# A nanobody against a helix and loop of antibiotic biosynthesis monooxygenase

The surface this nanobody covers is mostly one helix and the loop after it, with a little of the neighboring strands. It belongs to an antibiotic biosynthesis monooxygenase from Pseudomonadota. All structures and binding outcomes here are computed, not measured.

Target: MFLAMNRFQVIKDKAGDFEAMWLGRDSDLPNNPGFVEFRLLRGPEHEDYILYASHTFWESEADFVTWTKSESFRKAHKNAGKASDPVTIGHPNFESFETLQTIGKSGG

Starting nanobody: QLQLVESGGGLVQAGGSLRLSCTASGSVLVMGWFRQGPGKEREFVAYIWIESGRIYYADSVKGRFTISRDNAKNTLYLQMNSLKSEDTAVYYCAARDESYSFKAVWGKGTRVTVSS

Predicted starting complex, target first:
Amino acid sequence: MFLAMNRFQVIKDKAGDFEAMWLGRDSDLPNNPGFVEFRLLRGPEHEDYILYASHTFWESEADFVTWTKSESFRKAHKNAGKASDPVTIGHPNFESFETLQTIGKSGG
Amino acid sequence: QLQLVESGGGLVQAGGSLRLSCTASGSVLVMGWFRQGPGKEREFVAYIWIESGRIYYADSVKGRFTISRDNAKNTLYLQMNSLKSEDTAVYYCAARDESYSFKAVWGKGTRVTVSS
Repeated sequence: MFLAMNRFQVIKDKAGDFEAMWLGRDSDLPNNPGFVEFRLLRGPEHEDYILYASHTFWESEADFVTWTKSESFRKAHKNAGKASDPVTIGHPNFESFETLQTIGKSGG
Repeated sequence: QLQLVESGGGLVQAGGSLRLSCTASGSVLVMGWFRQGPGKEREFVAYIWIESGRIYYADSVKGRFTISRDNAKNTLYLQMNSLKSEDTAVYYCAARDESYSFKAVWGKGTRVTVSS
């Protein structure tokens, strides 16, 4: 499995606006080949921002790369970084990870 | 599939109060209110993350609107006080469940009209 992660430095008094963008957002991301799971995460509070992250799991890096070339990707990233009333400090930091091990809950 | 039913809209004079409710048919992760005024884009009003209880309000309604929840009835309330003409809108309940769909579930909306 391949993890694509964006880390967002969200302006503290804009946290509600940031989360609302995700609550009201529709996306065809789950319909793309190789998509596994999406998670929006609220992280720790720092002096000047609250850390948020998006985790998108793919069956393979190739599936992720295919998605980045799709109309689905362009539509999801339209006007990125051009907001006149920004909720984040700067651009998101993108990081990617190859999964080496997955251990599930015991049972069943 | 998850369904949301709003109620409580109506006509009210400026300075008055109104209480909206939204009942969910199943489990939700986050639930709240958006509104759309005449000729305007939909904007967030208030919402709550169910597990943590964390609540957010839009700046335009802070101090006037209050969210509360009845867990036994799976119902979210929006108490709207000190209403202004700018609050005139269709109010939509919105939620996300734990499905793999990247789509919010929306109620049909309830109209609030604030007259002078």

Numbering runs sequentially along each chain, without an antibody scheme. Every mutation is in the binder, and each mutant is compared with its parent, the best design so far.

## The helix face and its exit

Binder A104 hydrogen-bonds through its backbone to target D26. How does A104T fare against the parent? It is predicted to fare better, and is kept. Threonine retains that bond and adds one to the backbone of target L23, probably because its hydroxyl suits the exposed carbonyls at a helix end.

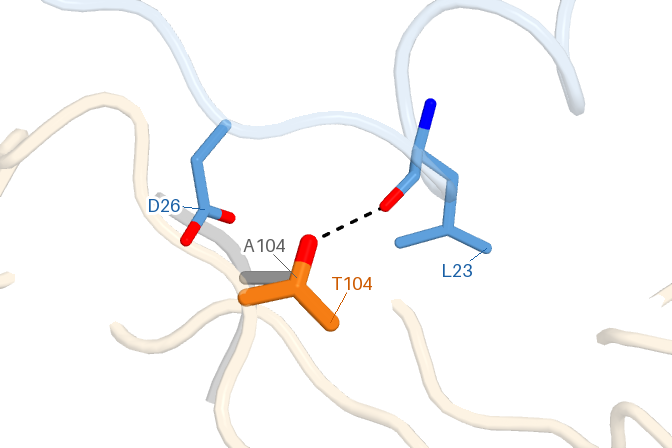
A104T beside target L23 and D26, with the old side chain gray, the new one orange and target residues blue. Throughout, dashed lines are the polar contacts of just the one model drawn; some don't hold up in repeat predictions, and the text doesn't count them.

Binder Y47 lies against target G16, E19, A20 and L23, hydrogen-bonding to the backbones of G16 and A20. Which way does affinity move with Y47I? Upward, in the prediction, so this mutation also stays. Isoleucine touches target E19 and A20 and gives up both bonds. A compact hydrophobic group may simply fit this face better than a ring.

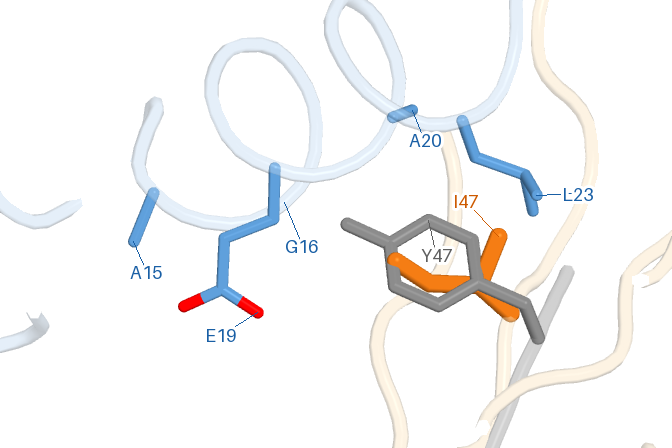
Y47I against target G16, E19, A20 and L23.

Binder V30 and R96 touch target L23, and R96 also bonds to the backbones of target W22 and R25. Binder S99 has no lasting contact, while F102 meets target W22, S27, L29, P30 and F38. Is V30I/R96K/S99D/F102H a gain, a loss or neutral? A predicted gain, and all four join the parent. H102 keeps only a backbone bond to target S27 and contact with P30; the other three positions behave as before. The contacts do not explain the improvement.

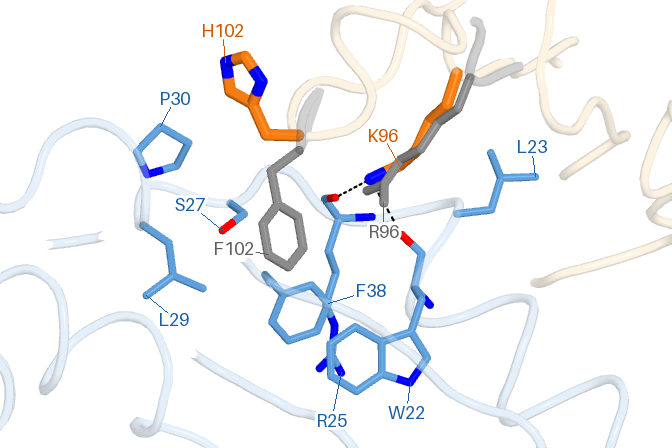
F102H and R96K with target W22, L23, R25, S27 and P30.

Binder T104 now rests on target L23 and bonds to L23 and D26. Would you call T104R beneficial, detrimental or neutral? Detrimental, as modelled. Arginine forms a salt bridge with target D26 and bonds to the backbone of G24 instead of L23, while binder W106 loses touch with G24. The long side chain may disturb a close fit more than the charge pair repays.

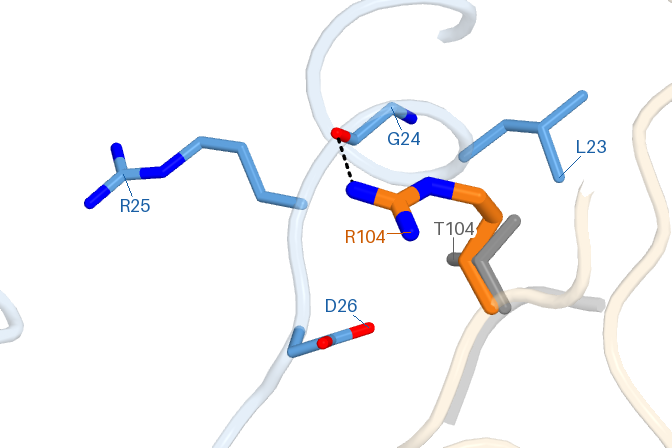
T104R beside target L23, G24, R25 and D26.

## The framework against the helix

Binder G32 only grazes target L23. How does G32W compare with the parent? It is predicted to fare far worse, and no reliable binding pose emerges. There is probably no room for tryptophan between the nanobody and the helix.

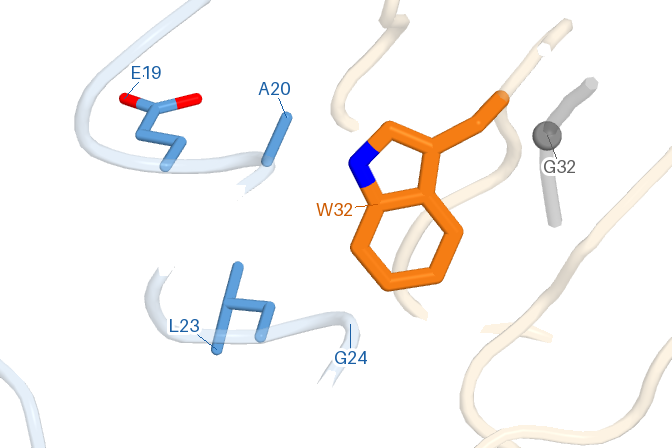
G32W with target E19, A20, L23 and G24.

Binder I30, I47 and K96 all touch target L23, with K96 bonding to the backbones of W22 and R25. Binder Y56 covers target A15 and G16 and bonds to E19. Where does I30K/I47Y/Y56T/K96V send affinity? Steeply downward in the prediction, leaving the pose uncertain. Valine cannot make lysine's side-chain bonds, and a charge beside target L23 may be costly, but the blame cannot be divided.

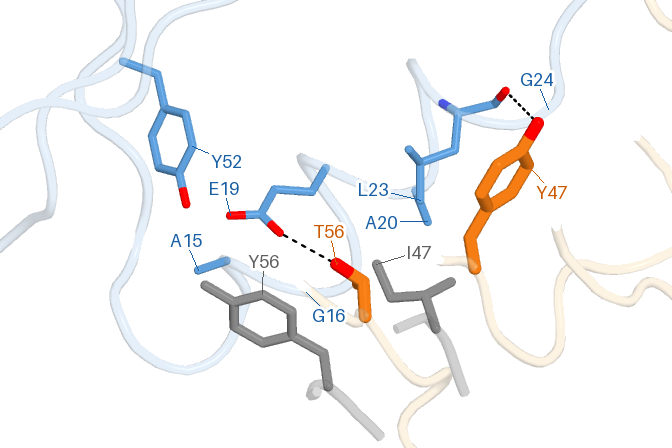
I47Y and Y56T with target A15, G16, E19, A20 and L23.

Binder R54 sits against the like-charged target R42. Binder Y56 bonds to target E19, while binder A94 and K103 touch target L23 and D26, respectively. Gain, loss or neutral for R54K/Y56D/A94I/K103P? A large predicted loss, with no dependable placement on the target. Aspartate near the acidic target E19 is one plausible cause among several.

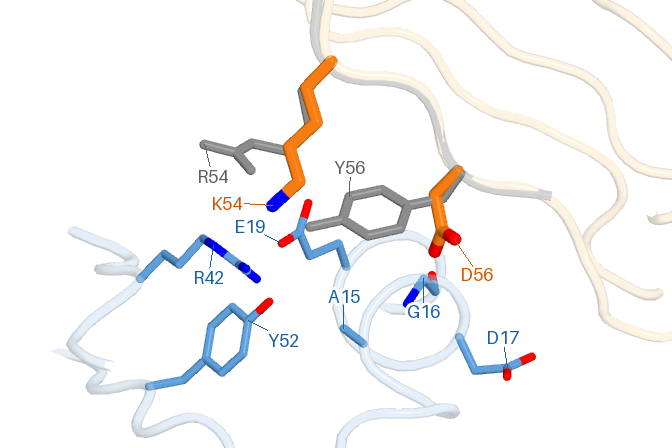
Y56D and R54K, laid onto the earlier design's pose, near target G16, E19 and R42.

## The helix face and the binder's long loop

Binder I47 contacts target E19, A20 and L23, and binder T104 holds target L23 and D26. Binder Y100 and S101 make no consistent contact. Is I47Y/Y100N/S101P/T104S beneficial, detrimental or neutral? Detrimental to computed binding. Y47 bonds to target G16 and E19, and S104 to the backbones of target L23 and R25, but binder Y56 loses its bond to E19. The two tyrosines may compete for that glutamate.

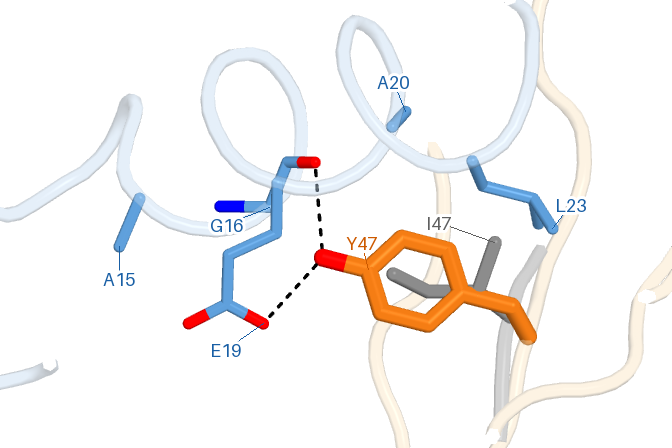
I47Y against target G16, E19, A20 and L23.

From the same parent and the same contacts, how does I47Y/Y100N/S101A/T104S fare? Worse, by prediction. Y47 again bonds to target E19 while binder Y56 lets go. Binder R54 gains a salt bridge to E19, but binder F34 and A94 lose contact with target A20 and L23, respectively. The decline evidently needs no proline, and the earlier Y47I result makes tyrosine the likely cause.

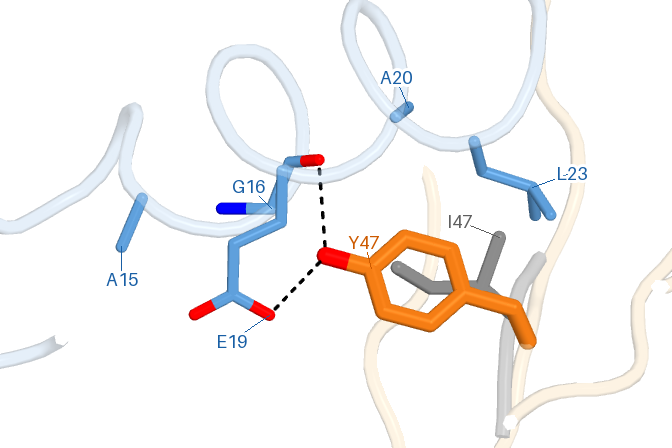
I47Y with target A15, G16, E19, A20 and L23.

Binder A95 scarcely reaches target L23. Which way does A95D move affinity? Far downward, as computed, and the complex has no trustworthy pose. A carboxylate here would probably be buried without a partner, which could upset the interface or the nanobody's own fold.

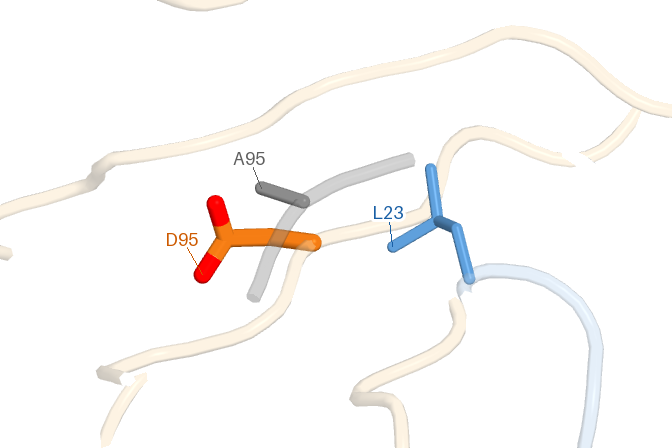
A95D near target L23.

Binder I47 and Y56 both meet target E19, binder A95 grazes target L23, and binder H102 meets target S27 and P30. Is I47F/Y56G/A95Q/H102T a gain, a loss or neutral? A predicted loss. F47 touches target G16, E19 and A20, Q95 remains marginal, and T102 keeps the loop contacts, but G56 holds nothing. Losing the tyrosine may matter, as may thinner packing around target L23.

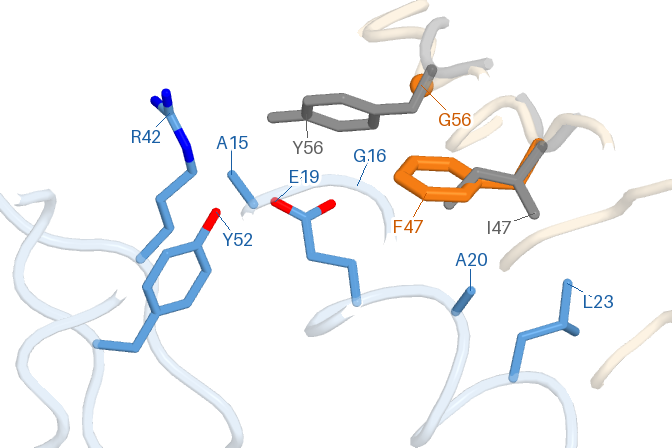
I47F and Y56G with target A15, G16, E19, A20 and L23.

Binder Y56 bonds to target E19, binder A94 and T104 touch target L23, and binder K103 lies against target D26. Which word suits Y56H/A94L/K103R/T104E: beneficial, detrimental or neutral? Strongly detrimental in the prediction, with no settled pose to inspect. Leucine may crowd target L23, and glutamate may repel target D26, though neither is tested alone.

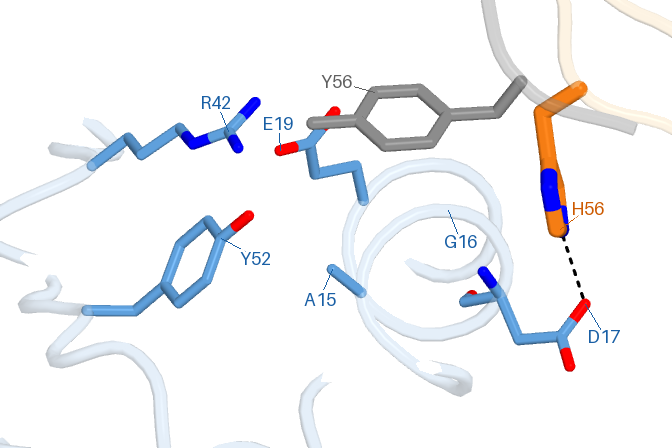
Y56H near target A15, G16, E19 and R42.

Binder G32 skims target L23, binder I47 and Y56 lie on the helix, and binder R54 meets target R42. How does G32A/I47V/R54S/Y56W fare? Far worse, as modelled. W56 preserves tyrosine's contacts and A32 still only skims, but V47 and S54 hardly reach the target. Binder A94 also loses target L23, and binder K96 its bond to target W22. Valine may be too short, or the added bulk at 32 and 56 may shift the fit.

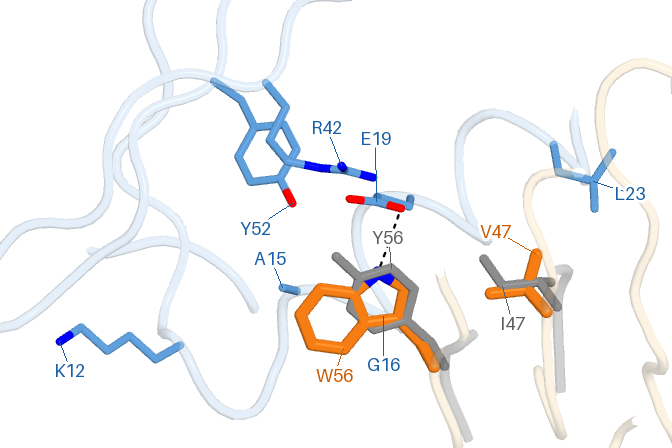
Y56W and I47V with target A15, G16, E19 and L23.

## Polar contacts around the helix

Binder T104 bonds to target L23 and D26 and also leans on L23. Where does affinity go with T104S? Essentially nowhere in the prediction, so the parent stands. Serine keeps both bonds and loses the packing, suggesting that the hydroxyl matters more than the methyl.

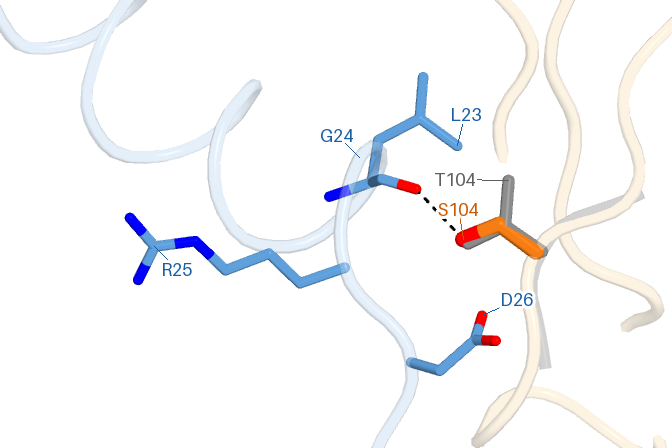
T104S beside target L23, G24, R25 and D26.

Binder R54 presses its positive charge close to target R42. Is R54I a gain, a loss or neutral? About neutral for computed binding, and arginine stays. Isoleucine removes the repulsion but also most of the contact, and the two effects may cancel.

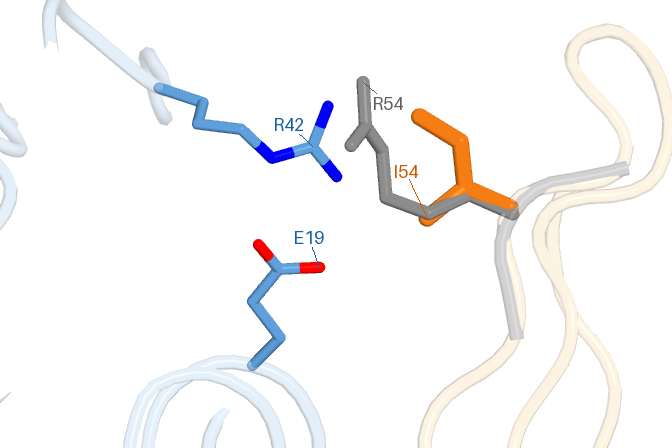
R54I near target E19 and R42.

Binder K96 touches target L23 and bonds to the backbones of target W22 and R25. Is K96R beneficial, detrimental or neutral? Detrimental, by prediction. Arginine has the same partners, so the contacts offer no explanation, although lysine's smaller tip may fit the helix end better. This reversal suggests that R96K contributed to the earlier four-mutation gain.

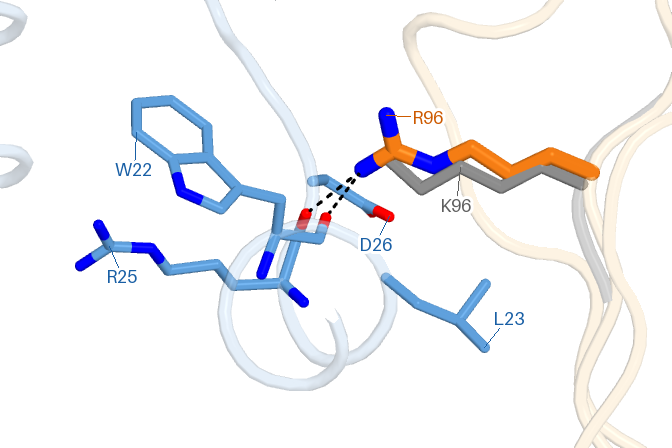
K96R beside target W22, L23, R25 and D26.

## What this surface asks of a binder

The best design carries V30I/Y47I/R96K/S99D/F102H/A104T. It is predicted to bind far better than the starting nanobody, with a confidently modelled interface.

Final nanobody: QLQLVESGGGLVQAGGSLRLSCTASGSVLIMGWFRQGPGKEREFVAIIWIESGRIYYADSVKGRFTISRDNAKNTLYLQMNSLKSEDTAVYYCAAKDEDYSHKTVWGKGTRVTVSS

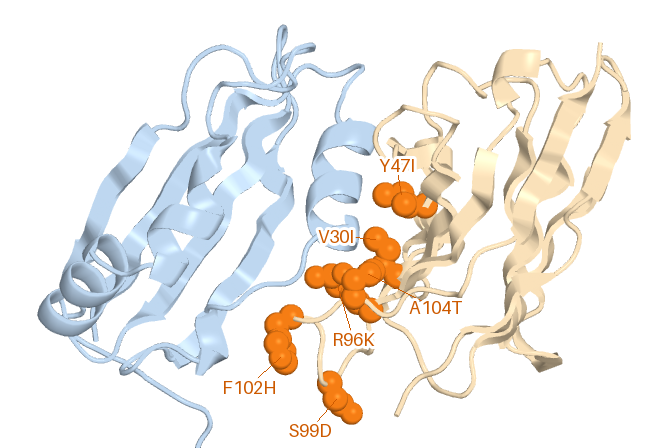
The whole final complex, with the target pale blue, the binder pale orange and side chains that differ from the start as orange spheres.

The predictions favor a close, largely hydrophobic fit around target L23, supplied by binder I30, F34, I47 and A94, with binder F44 further along the helix. At position 47 they prefer isoleucine to tyrosine, despite tyrosine's hydrogen bonds. Binder W49 and Y56 offer polar groups to target E19. Every mutant replacing Y56 is predicted to be worse, though each carries other mutations too.

Where the helix ends, the predictions favor hydrogen-bond donors for the target backbone: lysine over arginine at binder position 96, and threonine or serine at 104. Binder position 102 holds target S27 through its backbone with several different side chains, and position 54 accepts arginine or isoleucine about equally.

They disfavor great bulk at binder position 32, an acid at 95 and arginine at 104. The small binder residues G32 and A95 hardly touch the target, yet G32W and A95D each cause a large predicted loss, so sparse contact should not be read as room to build.